Editing a minibinder against a Rap1a immunity protein domain

The target is a Rap1a immunity protein domain-containing protein from an unclassified Novosphingobium: MFSFLLAAAAANQVPFSKDRDVRCLAAYLVAAGEAQDDASVSAEDKAGIQSIVMYFLGKLSARRPDADLRGEVMTLVGSPGYSALLTADIQNCSAEAEERGKYLSSFGDTPDPAKPAAAKP

The starting binder has 68 residues: MRYRFARRFQRRVAKLLDAFLERLDDETRRRFEAAAREASEFLRENAGDPGSPRSYAVVILLYFLGQL

The two are predicted to dock like this:
């Protein structure tokens, strides 16, 4: 009920970073750690997770070159209630990656690539 | 499985990798090489292994593209 005022204050609280790119980096670092111990995750899926980690790390390195990104991620992930953000963050960060992939495709008609393994999967 | 968007993203970038590398002027190549050193350091510290040399190059390229 008072959450409207407190939502602004909660958005300002340390546990949930104001920087969306830090939230995405953290979400995918957690996903990478979980995938490393999960035999059902294929090598291609692991590479995809790492690709998103590196994309957001690159964004942050350019925009915030002096930030203690490890510290910010560790603080965020260790915060009470962080796990409730994780599913939504993964989905939202994946949406950016999908959009970015489409943008990158616009730099040219990539020559006809070797088809992936398939014959229709 | 639940990460199919991430896999799709990586595959798109992999298709562009060779064209990108062929077009680098000297200044851009130096920036890419610096980004590659940064990305390699991060991967070693965090035990992320892309699995193959080509996947590794794609991950480095994505780090560089995020910087742009």
């Amino acid at each position: 009920m008072f959450s409207f005022l407190l939502a602004a204050a909660a958005a300002n609280q340390v546990p949930f970073s104001k920087d969306r790119d830090v939230r995405c980096l953290a979400a995918y670092l957690v996903a990478a750690g979980e995938a490393q111990d999960d035999a059902s995750v294929s090598a291609e899926d692991k590479a995809g997770i790492q690709s998103i980690v590196m994309y957001f790390l690159g964004k942050l390195s350019a925009r915030r070159p002096d930030a203690d990104l490890r510290g910010e991620v560790m603080t965020l992930v260790g915060s009470p209630g962080y796990s409730a953000l994780l599913t939504a963050d993964i989905q939202n960060c994946s949406a950016e990656a999908e959009e970015r992939g489409k943008y990158l495709s616009s730099f040219g008609d990539t020559p006809d690539p070797a088809k992936p393994a398939a014959a229709k999967p | 499985m639940r990460y199919r968007f991430a896999r799709r993203f990586q595959r798109r970038v992999a298709k562009l990798l060779d064209a990108f590398l062929e077009r680098l002027d000297d200044e851009t190549r130096r920036r890419f090489e610096a980004a590659a050193r940064e990305a390699s350091e991060f991967l070693r510290e965090n035990a992320g292994d892309p699995g193959s040399p080509r996947s590794y190059a794609v991950v480095i390229l994505l780090y560089f593209l995020g910087q742009l």

The site lies mostly on the target's helices, chiefly from Glu44 to Ala62 and from Thr87 to Gly108, and mixes nonpolar, small and charged side chains. All structures and binding effects here are predicted by computation, not measured in a laboratory. Each design is made from the best so far, called the incumbent, and compared with it. The first incumbent is the starting binder, which has no reliable placement on the target.

Design 1. Would you expect F9Q to destabilise the binder–target complex?

Result: Yes, the complex is likely destabilised. The edit exchanges an aromatic ring in the binder's first helix for a polar amide. Losing nonpolar surface may be the cost, but neither version docks reliably, so contacts cannot confirm this. The edit is dropped.

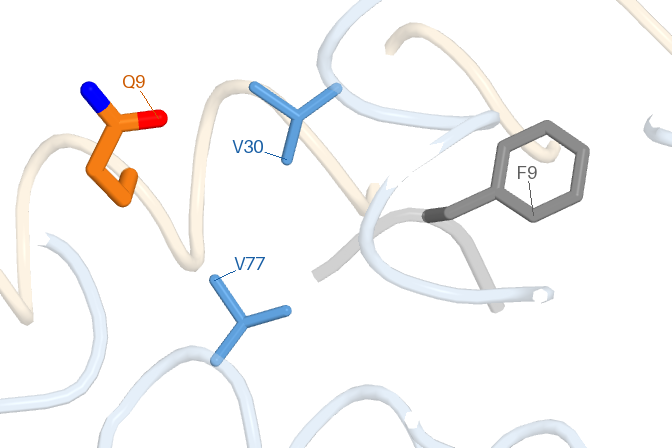
F9Q near target Val30 and Val77, with the old binder laid onto the new pose; in close-ups the old side chain is gray, the new one orange and target residues blue. Dashes in these pictures mark polar contacts in a single prediction; the description keeps to bonds found in a majority of the models.

Design 2. With R8M, is binding to the target tightened or loosened?

Result: Seemingly neither, as the prediction barely moves. Methionine removes a positive charge from the first helix while keeping a long, flexible side chain. The binder's placement remains uncertain, and Arg8 stays.

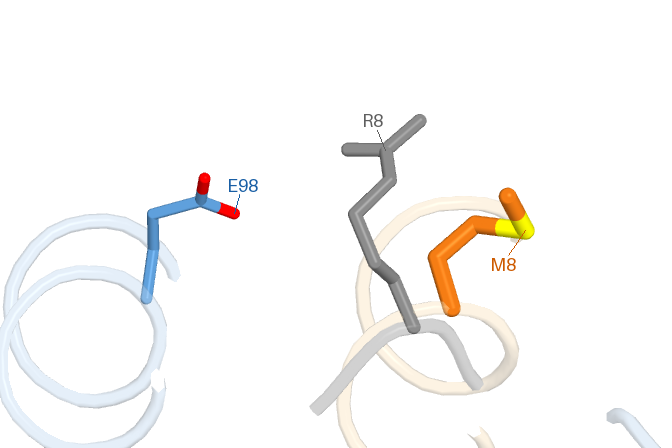
R8M beside target Glu98.

Design 3. Does R12P + F42Y + E45D favour or disfavour binding to the target?

Result: It is predicted to disfavour binding. Proline tends to disrupt a helix and here enters the first, while the second helix gains a hydroxyl at position 42 and a shorter acid at 45. With no dependable pose before or after, the loss cannot be traced to any one edit. None is kept.

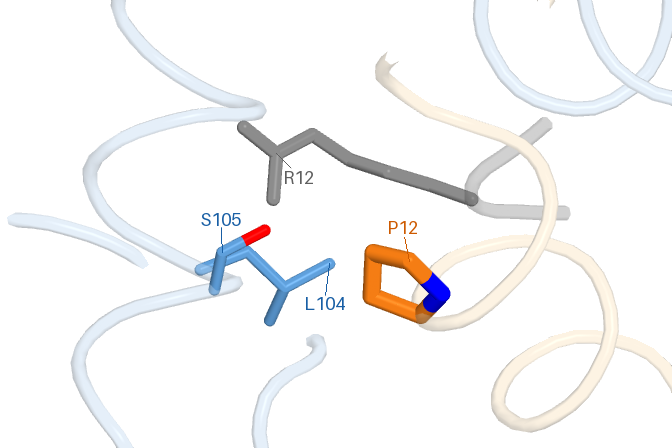
R12P near target Leu104 and Ser105, with the old binder laid onto the new pose.

Design 4. True or false: R8P + L16E + V58I makes the binder a weaker binder of the target.

Result: False; its predicted binding barely shifts. In this model, binder Glu16 rests against target Leu104 and Ser105, Ile58 in the third helix grazes target Ser51, and Pro8 finds no lasting partner. These contacts bring no clear advantage, and the incumbent stands.

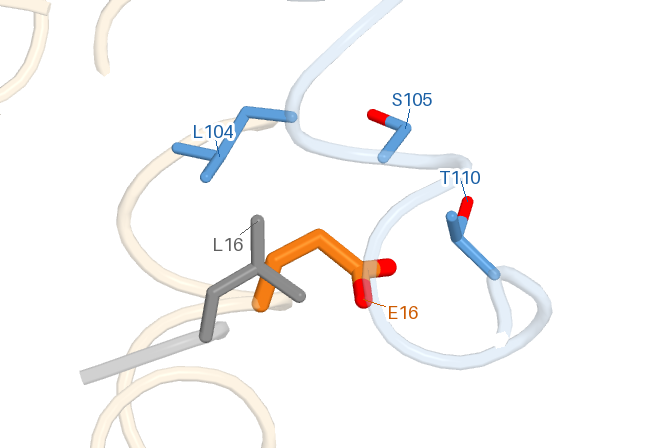
L16E with target Leu104, Ser105 and Thr110.

Design 5. Does the R8K variant lose affinity for the target?

Result: No, predicted affinity is about the same. Lysine keeps the positive charge but makes no consistent contact with the target. Neither this edit nor R8M matters much in a binder that has yet to settle, and Arg8 again stays.

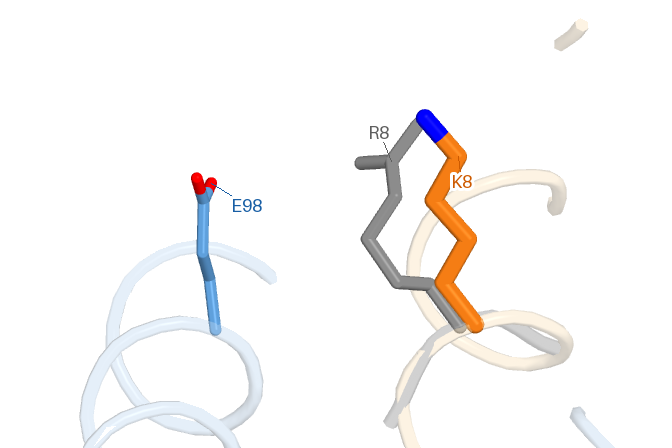
R8K beside target Glu98.

Design 6. How would Q10Y change the binder's engagement with the target?

Result: It strengthens predicted engagement. Where the Gln10 binder has no reliable pose, Tyr10 lies against target Glu44, Ala47 and Gly48. Alanine and glycine leave the surface of a helix exposed, and a flat ring plausibly covers such a patch better than a flexible amide does. Q10Y enters the incumbent.

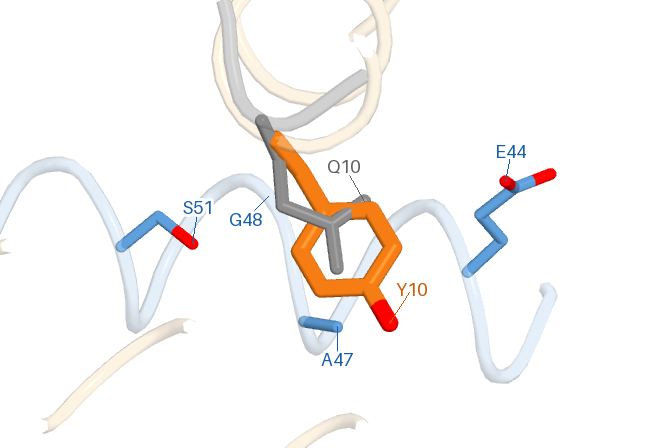
Q10Y with target Glu44, Ala47, Gly48 and Ser51.

Design 7. Would you expect V13A to destabilise the binder–target complex?

Result: No, the complex is likely stabilised, and by a large margin. Position 13 of the first helix only brushes target Leu104, whether it holds valine or alanine. The changes come elsewhere. In the binder's third helix, Leu65 now packs against target Arg100, Gly66 forms a backbone-to-backbone hydrogen bond with target Lys59, and Gln67 hydrogen-bonds to target Ser61. Binder Pro50 leaves target Gln50. Alanine is smaller and better suited to a helix than valine, so it may let the binder's helices seat more snugly. V13A is carried forward.

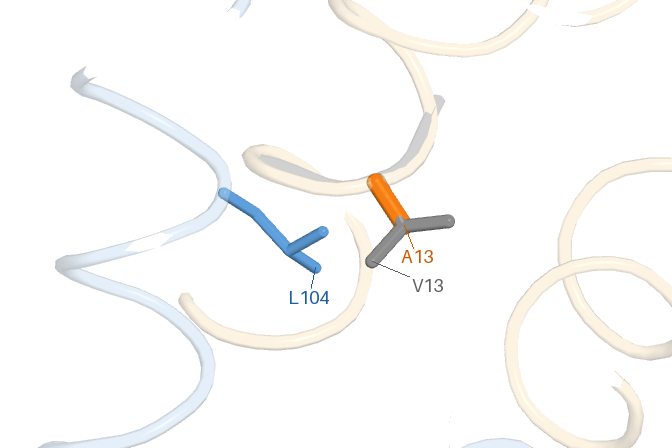
V13A beside target Leu104.

Design 8. With Y10E + V59R + G66A, is binding to the target tightened or loosened?

Result: Greatly loosened, by the look of the prediction. Binder Glu10 touches target Ala47, Gly48 and Ser51 but loses the tyrosine's contact with Glu44, a like charge. Binder Arg59 keeps valine's packing on target Gln50 and Met54 and adds a hydrogen bond to Gln50, though it brings a charge close to nonpolar Met54. Binder Ala66 presses on target Tyr55, Gly58 and Lys59 in place of glycine's backbone hydrogen bond. The binder's loop also loses its backbone hydrogen bonds to target Gln50. Any of the edits could be responsible, and all are dropped.

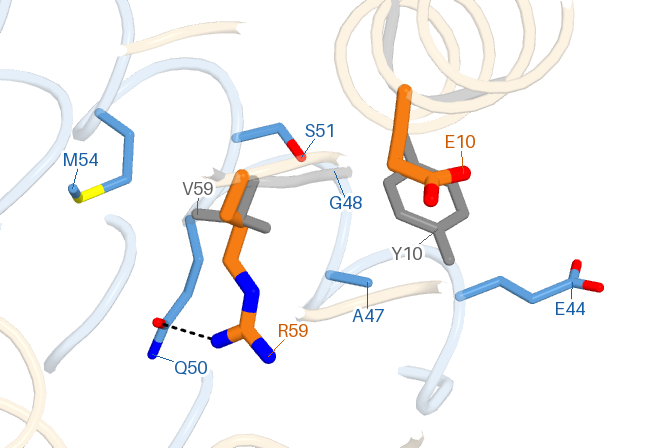
V59R and Y10E with target Glu44, Ala47, Gly48, Gln50, Ser51 and Met54.

Design 9. Does L62V favour or disfavour binding to the target?

Result: It strongly disfavours predicted binding. Leu62, in the binder's third helix, packs against target Ser51. Valine keeps that contact and also touches target Tyr55, but binder Leu65 comes away from target Arg100. The local contacts hardly explain so large a loss. Valine is shorter and branches next to the backbone, which may disturb how this helix sits. Leu62 stays.

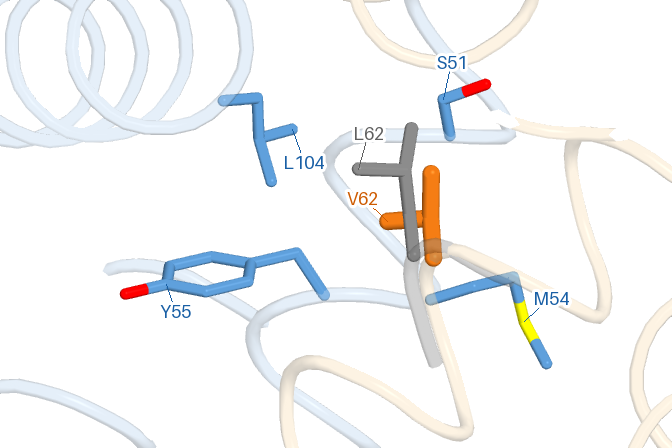
L62V with target Ser51, Met54, Tyr55 and Leu104.

Design 10. True or false: A6M + A13Q + V59G makes the binder a weaker binder of the target.

Result: True, it is predicted to become much weaker, and it no longer docks reliably. In the incumbent, Ala6 fits against target Gly48 and Ile49, Ala13 skims target Leu104, and Val59 rests on target Gln50 and Met54. The edits enlarge both alanines and strip the side chain from position 59. Crowding and lost packing are both plausible, but this design cannot separate them. The incumbent stands.

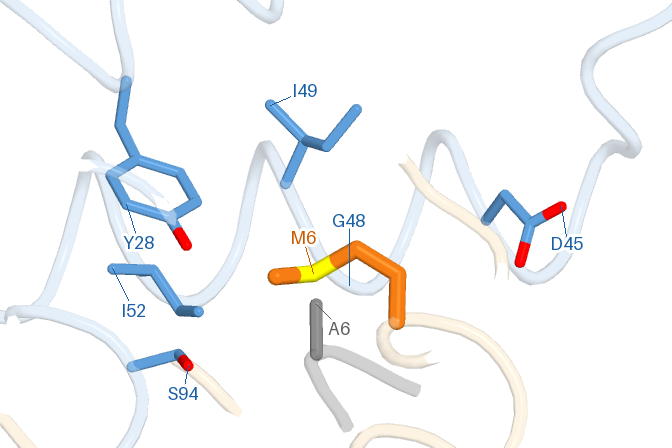
A6M with target Tyr28, Asp45, Gly48, Ile49, Ile52 and Ser94.

Design 11. Does the Y3S variant lose affinity for the target?

Result: Yes, a great deal of predicted affinity is lost. Tyr3, in the loop that begins the binder, lies against target Val41, Asp45 and Ile49, whereas serine holds on to nothing. Both carry a hydroxyl, so the ring's reach and nonpolar surface are probably what count. A new contact between binder Leu65 and target Tyr103 does not compensate, and Tyr3 stays.

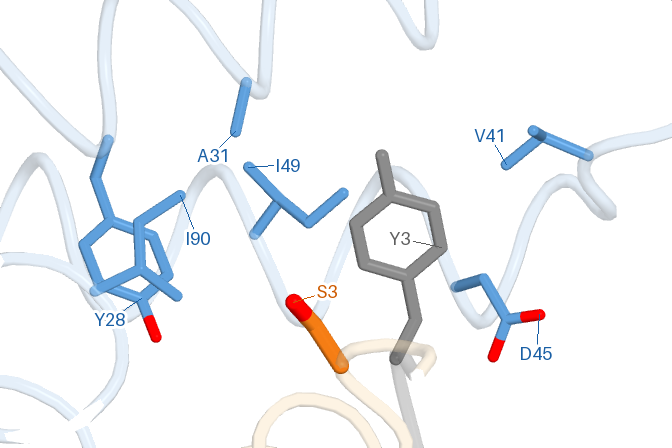
Y3S with target Tyr28, Ala31, Val41, Asp45, Ile49 and Ile90.

Design 12. How would A47V change the binder's engagement with the target?

Result: It leaves predicted engagement about unchanged. The binder's Ala47, in the loop after its second helix, makes backbone hydrogen bonds to target Gln36 and Gln50 and touches target Val53. Valine gives up those bonds and packs against Gln50 as well as Val53. The trade appears roughly even, and the edit is not adopted.

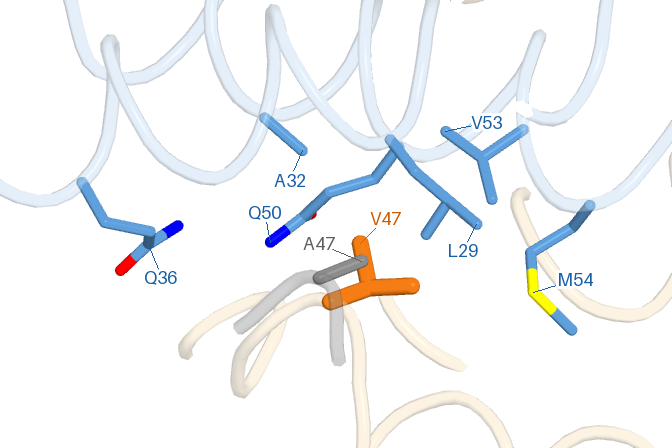
A47V with target Leu29, Ala32, Gln36, Gln50, Val53 and Met54.

Design 13. Would you expect F9Y to destabilise the binder–target complex?

Result: Yes, the complex is likely destabilised, and severely. Binder Phe9 nestles between target helices, among Ser51, Ile52, Tyr55, Ala97 and Gly101. Tyrosine keeps these neighbours except Tyr55. Binder Leu16, Phe20 and Leu61 gain contacts, but Tyr10 leaves target Glu44, Phe42 leaves target Leu29, and Gly66 loses its hydrogen bond to target Lys59. The added hydroxyl probably finds neither room nor a partner in this pocket. Together with F9Q, this suggests that the position needs a fully nonpolar side chain. Phe9 stays.

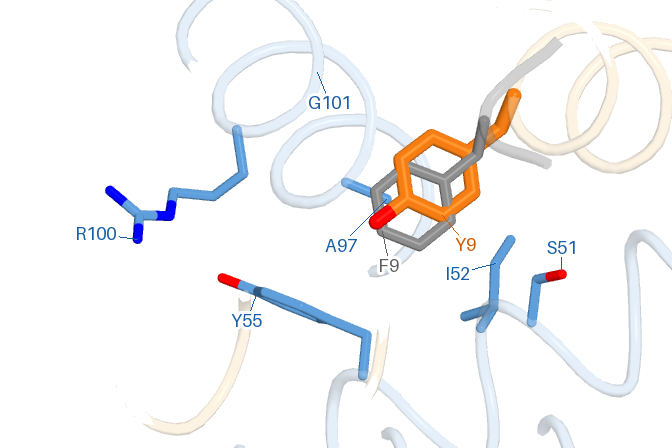
F9Y with target Ser51, Ile52, Tyr55, Ala97, Arg100 and Gly101.

Design 14. With A47V + D49N + G66E, is binding to the target tightened or loosened?

Result: Much loosened, according to the model. Binder Val47 touches only target Gln50, and loop position 49 grazes that residue before and after. Binder Glu66 forms a salt bridge with target Arg100 and packs on Tyr55, Gly58 and Lys59, but glycine's backbone hydrogen bond is gone. Binder Tyr63 also loses its hydrogen bond to target Ser61, and Leu65 leaves target Arg100 and Leu104. Since A47V alone is about neutral, suspicion falls on the other edits or the combination. A side chain at 66 may push the third helix away, which would also fit G66A, though neither is tested alone. All are dropped.

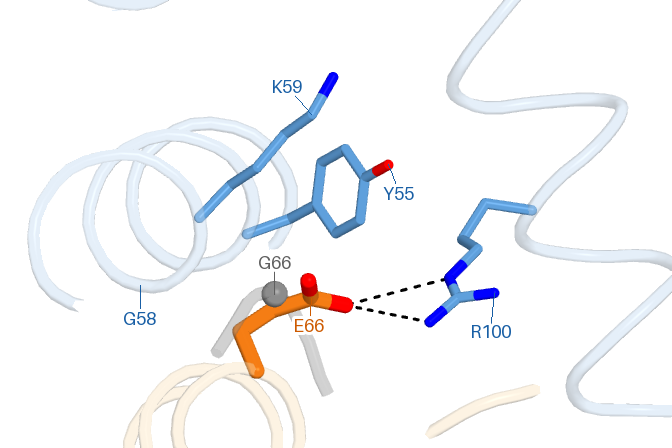
G66E with target Tyr55, Gly58, Lys59 and Arg100.

Design 15. Does F5G + V59L + L68Q favour or disfavour binding to the target?

Result: It is predicted to favour binding. Binder Phe5 packs on target Ser94 and Glu98, which glycine scarcely reaches. Binder Leu59 keeps valine's contacts with target Gln50 and Met54 and extends to Ser51, while terminal position 68 only brushes target Arg100 either way. Elsewhere, binder Tyr3, Arg8 and Leu16 gain contacts with target Ile90, Glu98 and Ser105, respectively. Binder Arg12 loses its salt bridge with Glu98, Tyr10 leaves target Glu44, and Phe42 leaves target Leu29. A better fit at 59 or less bulk at 5 could help, but no edit is isolated. All three enter the incumbent.

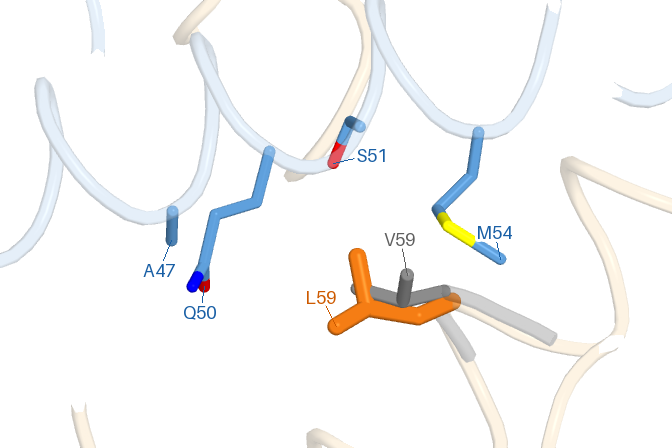
V59L with target Ala47, Gln50, Ser51 and Met54.

Design 16. True or false: R23L makes the binder a weaker binder of the target.

Result: True, it is expected to become weaker. Arg23, late in the binder's first helix, hydrogen-bonds to the backbone of target Gly108. Leucine's side chain cannot do this and finds no stable contact. Binder Arg12 and Leu16 also let go of target Ser105, and Phe20 of target Phe107, although Gly66 forms a backbone hydrogen bond with target Lys59. The arginine seems to pin down this end of the helix, and it stays.

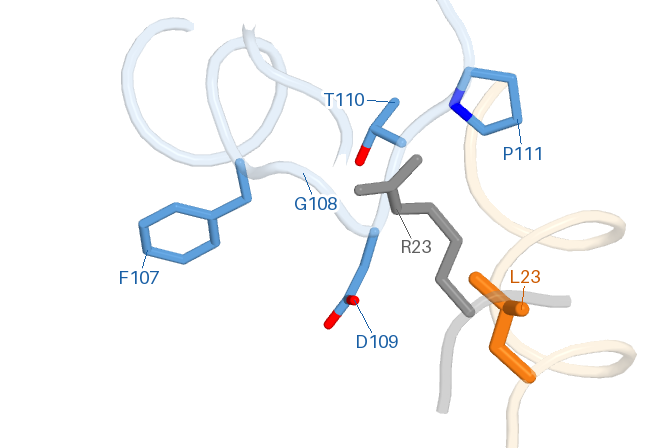
R23L with target Phe107, Gly108, Asp109, Thr110 and Pro111.

The best overall is design 15, which carries F5G + Q10Y + V13A + V59L + L68Q. It is predicted to bind far better than the starting binder, with a confidently modelled interface. Its sequence is: MRYRGARRFYRRAAKLLDAFLERLDDETRRRFEAAAREASEFLRENAGDPGSPRSYAVLILLYFLGQQ

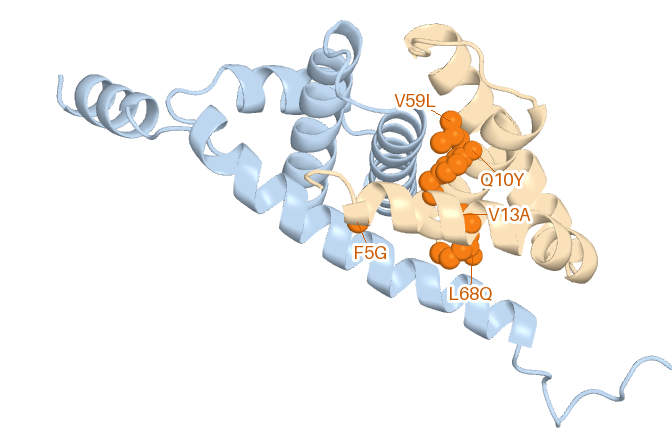
The whole final complex, with the target pale blue, the binder pale orange and side chains that differ from the start as orange spheres.

For this target, the predictions favour an interface carried mainly by the binder's first and third helices, with aromatic rings at the near end of the chain. Tyr3 covers target Ala31, Asp45, Ile49 and Ile90, Phe9 fills the pocket around target Ile52 and Tyr55, and Tyr10 lies over target Ala47. They favour a small alanine at binder position 13, leucine at 62, and an arginine at 23 that reaches the backbone of target Gly108. Leucine at 59 and glycine at 66 also look suitable, though the evidence comes only from combined edits.

The final model adds support that is not tested separately in this pose. Binder Arg7, Arg8 and Arg11 form salt bridges with target Asp45, Glu98 and Glu44, respectively. Binder Phe42, Leu43 and Tyr63 gather around target Met54, binder Leu16, Leu61 and Leu65 meet target Leu104, and binder Tyr63 and Gln67 hydrogen-bond to target Ser61.

The predictions argue against a polar group at binder position 9, a small residue at 3, valine at 13 or 62, and leucine at 23. More tentatively, they discourage bulk at 6 and any side chain at 66. A new salt bridge or hydrogen bond is not enough in these models when the surrounding fit suffers.